Designing a minibinder against ribosomal protein uL14

The target is uL14, a protein of the large ribosomal subunit. Its binding site is a patch of hydrophobic side chains on beta strands, bordered by charged residues and loops.

Target sequence: MKAISVNPSKGIQTGSIIRCIDNTGAKKLEVIAVRGFKGIRKRHPSAGVGGVVICAVKSGDQKIKHEIVKAVVVTQKKEFLRANGVRIKFPENTAVLIQDNMEPRGKLIKGMIAKEVVERFPMIGKIASTII

Starting binder, 86 residues: LPIVKALRRILKWHIEKAGPSERDARRIFRLADRFERDVRRGRMTLRRLRRFERRFKRLFRKARIPWGRSMKSWFKVMQELLEEAQ

The two are predicted to dock like this:
């Protein structure tokens, strides 16, 4: 998995509720673990934009509700510094679901995603309508 | 423990949906209690996880509860988390 060009400040931890913005049928996700997080040995695992989290689907279509899914954080409320020196934050924490091969599970993203996500997950960029 | 909380929610949903006997439901939740204890004590290994999975499957079969995607995905994720910790 290719690292993103910046290391965004991380604001999403276990227990966080984040919104799913793809068309998989999942609506709300509860973060239960952070995948591949080097800081897991420090204190509490956390994730930011471009991070992979393991979630329980808290609400959504009956077929996917209660499923344990992998997701990529595509926006975050916590401000982070971009490589160009601009500080950015999004109005909410959102994610899209991915498969084990790291490709998106849905076919359409119903909102904005951070451009840093496209750097790490080009296939998510292909289904995004708005990249900021 | 969010991963254990997720397991308990999935078990509750399966029990509500399938409506097994009170005894069978009790056995499933008691197994979940033992699982949680082992996780909290730091005793969970891949070998023990596989043993718990077999025991949950057996209890589901006895209770006539299908072994669905939520249980499969939960155990797959738990295995991956243990592998990362090693």
């Amino acid at each position: 998995m290719k690292a993103i060009s910046v290391n965004p400040s991380k604001g999403i931890q276990t227990g966080s509720i984040i919104r799913c913005i793809d068309n998989t049928g999942a609506k709300k996700l509860e973060v239960i673990a952070v995948r591949g997080f080097k800081g897991i040995r420090k204190r509490h695992p956390s994730a930011g934009v471009g991070g992979v989290v393991i979630c329980a689907v808290k609400s959504g279509d009956q077929k996917i509700k209660h499923e344990i899914v992998k997701a990529v954080v595509v926006t975050q409320k916590k401000e982070f510094l971009r490589a160009n020196g601009v500080r950015i934050k999004f109005p909410e924490n959102t994610a899209v679901l991915i498969q084990d091969n790291m490709e998106p599970r849905g076919k359409l993203i119903k909102g904005m995603i951070a451009k840093e996500v496209v750097e790490r997950f080009p296939m998510i960029g292909k289904i995004a309508s708005t990249i900021i | 423990l969010p991963i254990v909380k997720a397991l308990r929610r999935i078990l509750k949903w399966h029990i509500e949906k399938a409506g097994p006997s009170e005894r069978d439901a009790r056995r499933i939740f008691r197994l979940a209690d033992r699982f949680e204890r082992d996780v909290r004590r730091g005793r969970m290994t891949l070998r023990r996880l596989r043993r718990f999975e077999r025991r949950f499957k057996r209890l589901f079969r006895k209770a006539r509860i299908p072994w669905g995607r939520s249980m499969k995905s939960w155990f797959k994720v738990m295995q991956e988390l243990l592998e990362e910790a090693q």

At the start, binder helices 1 and 4 cover the target's Ile32, Ala33, Ile54 and Ile68, with salt bridges around the edge. All structures and outcomes here are computed rather than measured, so real binding may differ. Every edit is made to the binder, and each round starts from the best design so far.

1. What does changing arginine 69 to lysine and leucine 81 to valine do to the strength of the complex? Prediction: Nothing notable. On helix 4, Lys69 gives up arginine's salt bridge to target Glu67 but also escapes the like charge of target Arg105, which may offset the loss. Val81 only grazes target Ala33, where leucine rests firmly. Neither edit is kept.

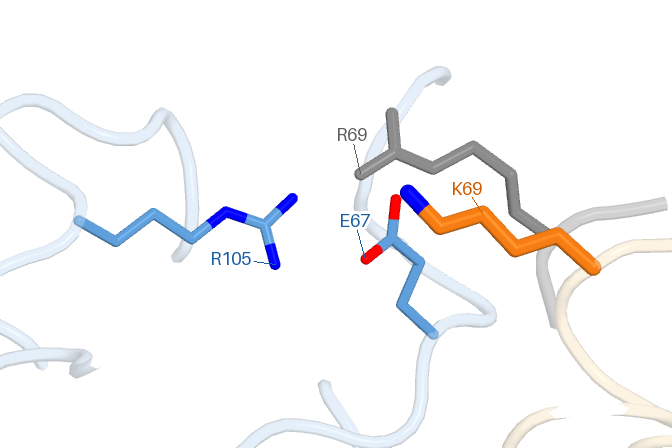
Arginine 69 to lysine near target Glu67 and Arg105, with the old side chain gray, the new one orange and target residues blue. Here and below, any dashes link polar atoms that lie close in one sampled model; the text follows the consensus of the predictions, so the two can differ.

2. True or false: would serine 70 to proline cost the binder some of its binding? Prediction: False; it gains binding. Ser70, on helix 4, only brushes target His66, Glu67 and Ile68, whereas proline sits against His66. Its rigid ring may add nonpolar contact and steady the backbone. Elsewhere, binder Leu81 gains contact with target Ile40, while binder Ile3 eases off target Ile32. Pro70 is carried forward.

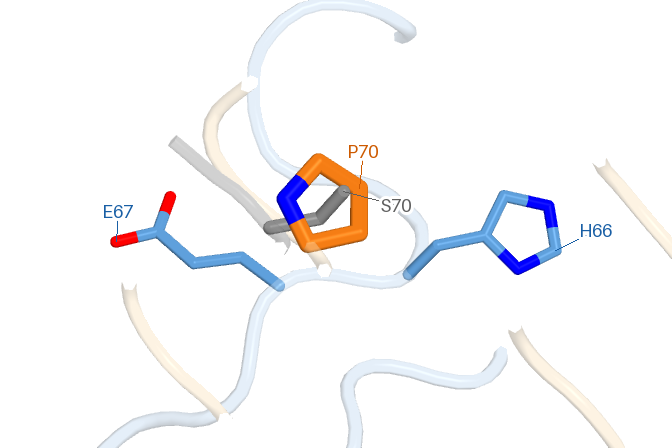
Serine 70 to proline, with target His66 and Glu67.

3. Does valine 39 to leucine compromise binding? Prediction: No, binding is intact. Val39, on helix 2, lies just within reach of target Ile40 and Arg41, so little is lost when leucine makes no lasting contact. Valine stays.

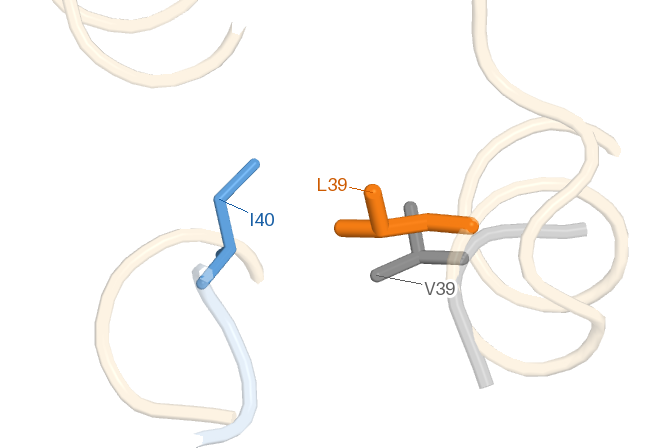
Valine 39 to leucine, with target Ile40.

4. What does serine 73 to glutamate do to the complex? Prediction: It weakens it greatly. Ser73, on helix 4, nestles against target Ile68 and hydrogen-bonds to its backbone. Glutamate cannot be placed with confidence, but a long, charged side chain probably fits poorly so close to the strand. Serine stays.

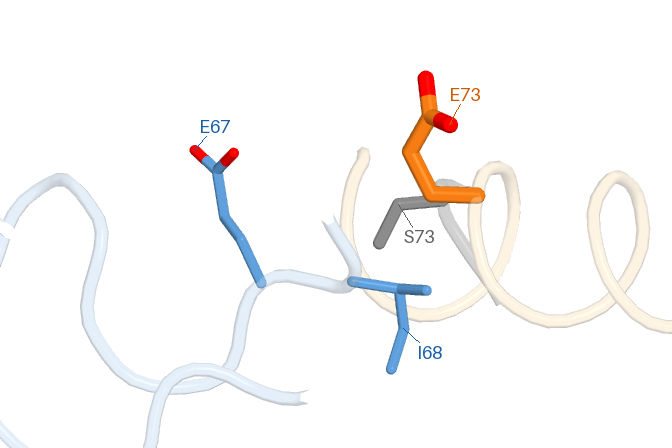
Serine 73 to glutamate, with target Glu67 and Ile68.

5. True or false: would isoleucine 3 to valine, with methionine 78 to tryptophan, cost some binding? Prediction: True, much binding is lost. Position 3, on helix 1, still skims target Ile32, and position 78, on helix 4, still meets target Ile40. These contacts do not explain the drop, and neither edit can be blamed alone. Both are dropped.

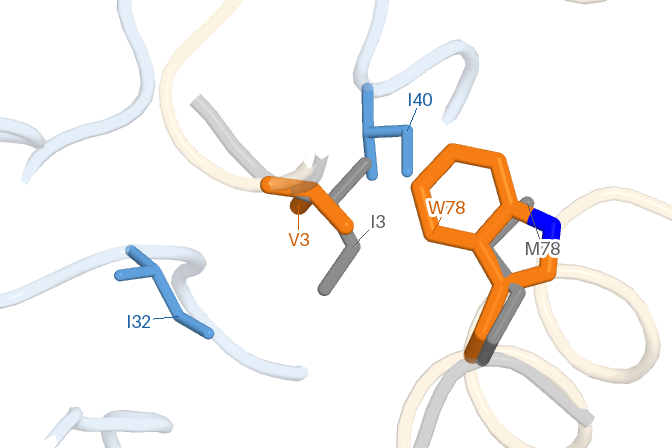
Methionine 78 to tryptophan and isoleucine 3 to valine, with target Ile32 and Ile40.

6. Do leucine 49 to asparagine and tryptophan 74 to tyrosine compromise binding? Prediction: They don't; they strengthen it. Position 49, on helix 3, has no stable target contact before or after. Tyr74, on helix 4, keeps an aromatic ring against target Ile68, and binder Ile3 settles back onto target Ile32. The smaller ring may seat better, but the edits are not tested separately. Both are carried forward.

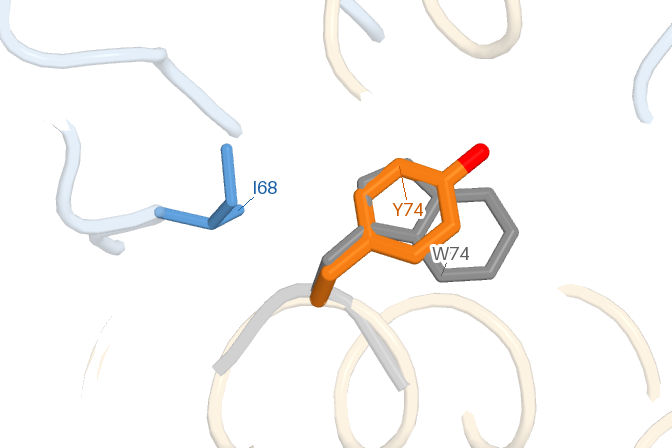
Tryptophan 74 to tyrosine, with target Ile68.

7. How does valine 77 to alanine affect the strength of the complex? Prediction: It strengthens it. Val77, on helix 4, presses against target Ile54 and Ile68, which alanine hardly reaches. Alanine suits a helix better than branched valine and may relieve crowding, though the contacts alone do not explain the gain. Ala77 is carried forward.

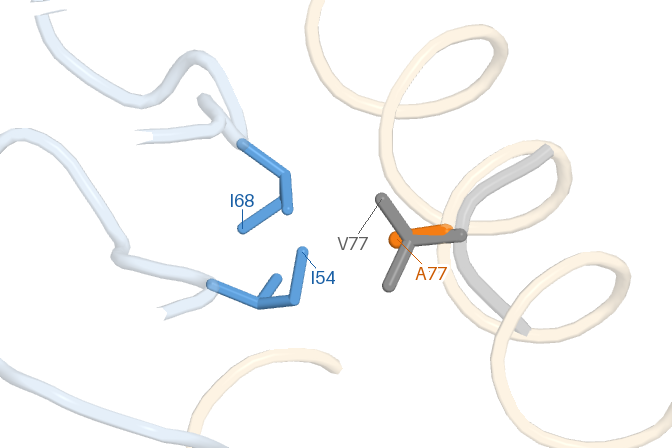
Valine 77 to alanine, with target Ile54 and Ile68.

8. True or false: would glutamate 84 to tyrosine cost some binding? Prediction: True, and the loss is large. Glu84, near the end of helix 4, forms a salt bridge with target Arg35 and a hydrogen bond to the backbone of target Gly36. Tyrosine still touches and hydrogen-bonds to Arg35, but loses the charge pairing and the hold on Gly36. This loop appears to prefer a carboxylate. Glutamate stays.

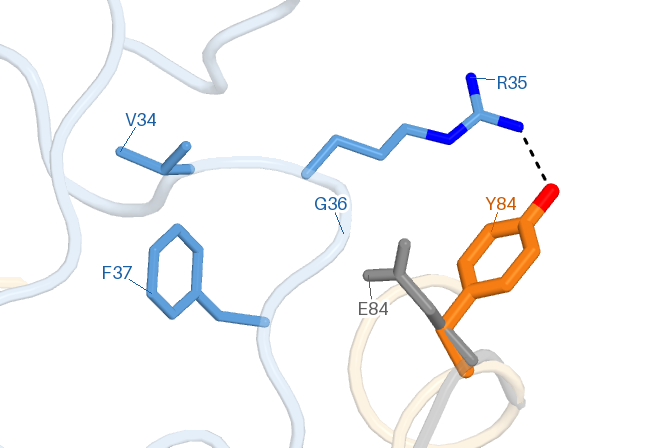
Glutamate 84 to tyrosine, with target Arg35 and Gly36.

9. Do proline 2 to methionine and tryptophan 13 to tyrosine compromise binding? Prediction: No, binding is intact. On helix 1, Met2 keeps proline's contacts with target Thr14 and Ile32 and extends to target Gly15 and Glu30. Tyr13 leans on target His66 without tryptophan's hydrogen bond. The effects may cancel, or both may be small. Neither edit is kept.

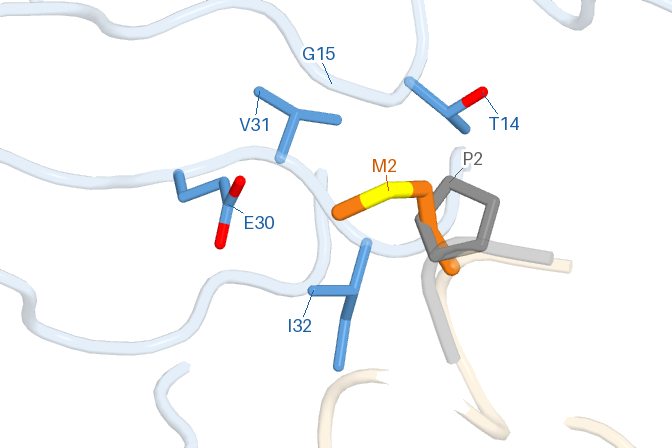
Proline 2 to methionine, with target Thr14, Gly15, Glu30 and Ile32.

10. What does leucine 81 to glycine do to the complex? Prediction: It weakens it severely. Leu81 spans target Ala33 and Ile40, and glycine holds neither. Binder Val39 and Met78 also come off target Ile40, and binder Trp13 loses its hydrogen bond. Glycine probably hollows out a hydrophobic cluster and loosens helix 4. Leucine stays.

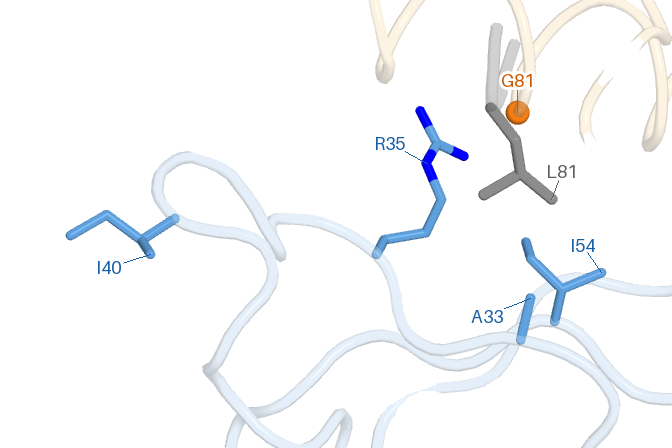
Leucine 81 to glycine, with target Ala33 and Ile40.

11. True or false: would valine 39 to glutamine cost some binding? Prediction: True, binding is lost. In the best design so far, Val39 rests on target Ile40. Glutamine does not, and binder Ile3, Trp13 and Met78 lose interactions too. Leucine also lacks that contact in round 3, without penalty, so glutamine's polarity may be the trouble. Valine stays.

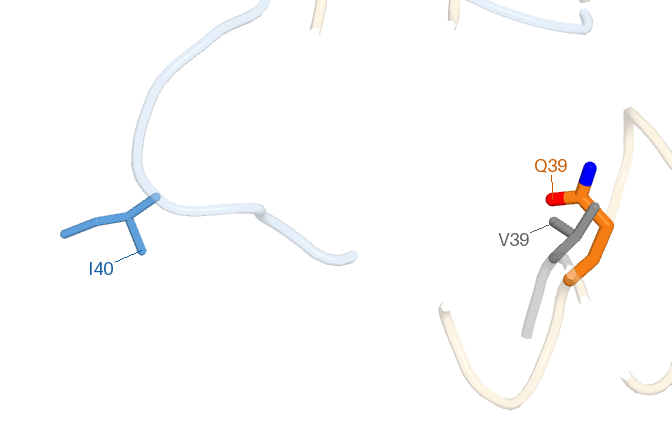
Valine 39 to glutamine, with target Ile40.

12. Does tryptophan 13 to histidine compromise binding? Prediction: No, binding holds. Like tryptophan, histidine lies against target His66 and hydrogen-bonds to it, so a smaller nitrogen-bearing ring seems sufficient. Tryptophan stays.

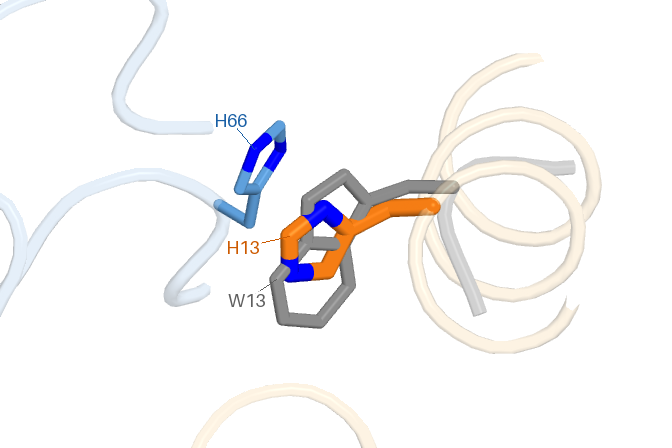
Tryptophan 13 to histidine, with target His66.

13. What does alanine 6 to valine do to the complex? Prediction: It weakens it. Ala6, on helix 1, sits on target Ile32. Valine keeps that contact and adds target Ala56, while binder Val39 leaves target Ile40. The branched side chain may nudge the helix out of a snug fit. Alanine stays.

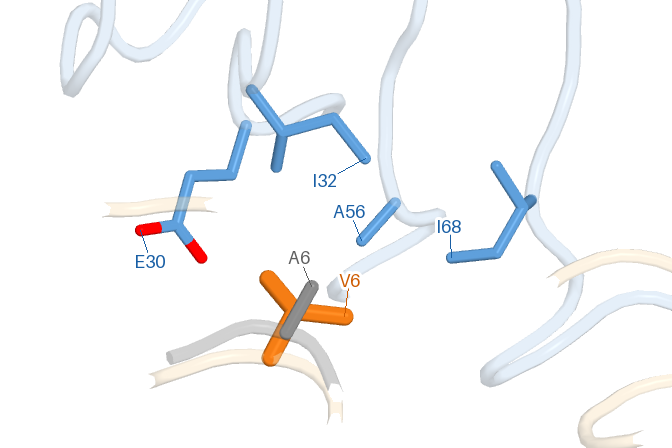
Alanine 6 to valine, with target Ile32 and Ala56.

14. True or false: would alanine 85 to glutamine cost some binding? Prediction: False; binding is retained. Ala85, at the tip of helix 4, only skims target Gly39, and glutamine finds no lasting partner. Binder Val39 slips off target Ile40 at no evident cost. Alanine stays.

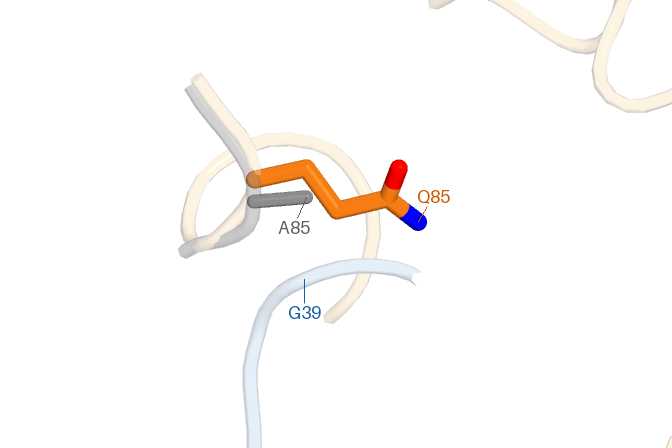
Alanine 85 to glutamine, with target Gly39.

15. Do lysine 17 to alanine and serine 73 to asparagine compromise binding? Prediction: Yes, badly. Position 17, on helix 1, loses only a faint contact with target Gln62. Asn73 keeps the hydrogen bond to the backbone of target Ile68, but binder Pro70 comes off target His66 and binder Val39 off target Ile40. Crowding at position 73 would agree with round 4, although Ala17 may contribute. Both edits are dropped.

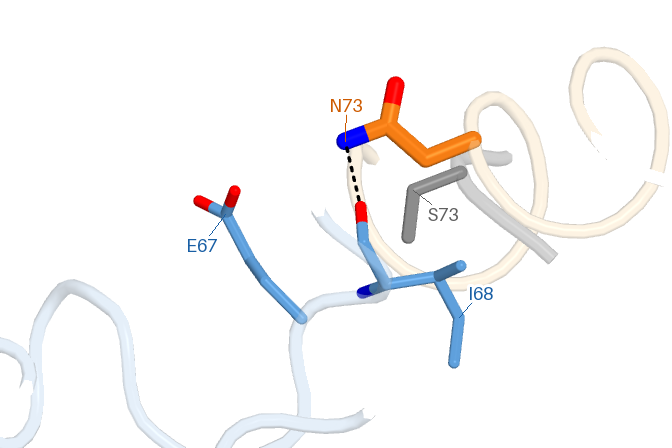
Serine 73 to asparagine, with target Glu67 and Ile68.

16. How does leucine 81 to alanine affect the complex? Prediction: It weakens it greatly. Alanine loses target Ala33 and scarcely reaches target Ile40, and binder Glu80 loses its salt bridge to target Arg35. Since alanine favors helices, missing hydrophobic bulk is the likelier cause, consistent with glycine in round 10 and the tolerated valine in round 1. Leucine stays.

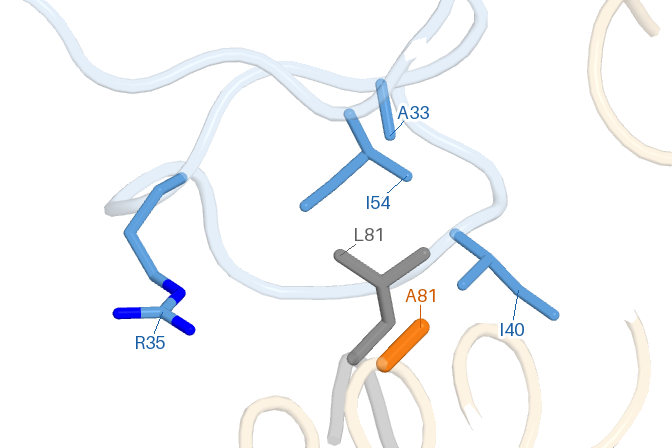
Leucine 81 to alanine, with target Ala33, Arg35 and Ile40.

17. True or false: would isoleucine 3 to leucine cost some binding? Prediction: False; binding is retained. Leucine keeps the contact with target Ile32 and adds target Ile40, to no clear benefit. Either hydrophobic shape seems to fit. Isoleucine stays.

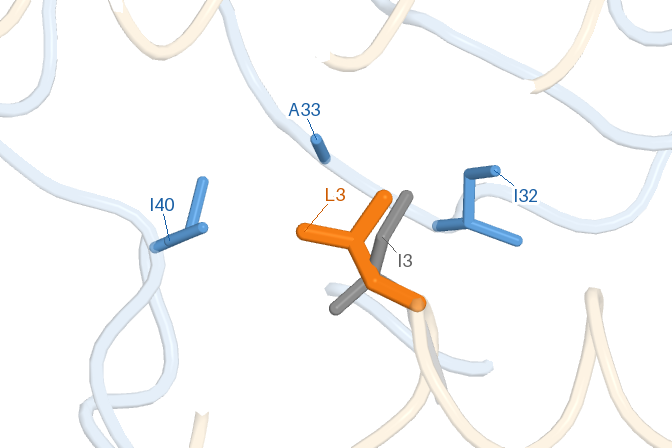
Isoleucine 3 to leucine, with target Ile32 and Ile40.

18. Does glutamate 80 to tyrosine compromise binding? Prediction: Yes, binding is compromised. Glu80, on helix 4, forms salt bridges with target Arg35 and Lys70, despite the like charge of target Asp100 nearby. Tyrosine hydrogen-bonds to target Arg35 and spreads over it and target Ile54, Lys70 and Met102. The wider contact apparently cannot replace the charge pairing. Glutamate stays.

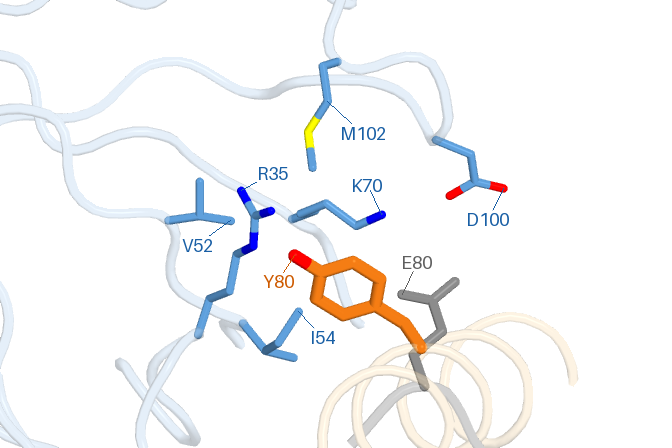
Glutamate 80 to tyrosine, with target Arg35, Ile54, Lys70 and Met102.

The best design overall comes from round 7 and carries Asn49, Pro70, Tyr74 and Ala77. It is predicted to bind far better than the start, with a confidently modelled interface.

Final sequence: LPIVKALRRILKWHIEKAGPSERDARRIFRLADRFERDVRRGRMTLRRNRRFERRFKRLFRKARIPWGRPMKSYFKAMQELLEEAQ

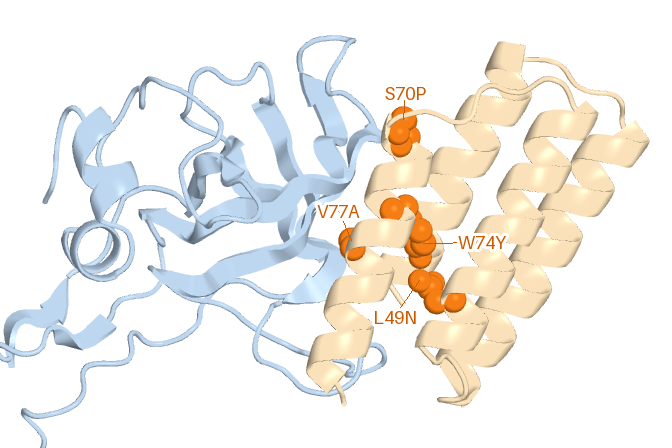
The whole final complex, with the target pale blue, the binder pale orange and side chains that differ from the start as orange spheres.

What does this target want from a binder? The predictions favor helices lying close against its hydrophobic strands, with small residues where the fit seems tight: binder Ala6 over target Ile32, binder Ala77 near target Ile54, and binder Ser73 bonded to the backbone of target Ile68. They favor hydrophobic bulk at binder position 81, facing target Ala33 and Ile40, and glutamates at binder positions 80 and 84 to meet the positive edge formed by target Arg35 and Lys70.

Against target His66, they favor binder Pro70 and accept several aromatic rings at position 13. Binder Tyr74 over target Ile68 is favored too, though tested only alongside Asn49. The changes to avoid, by these predictions, are enlarging binder positions 6, 73 or 77, shrinking Leu81 to alanine or glycine, putting polar glutamine at position 39, pairing Val3 with Trp78, and trading Glu80 or Glu84 for tyrosine.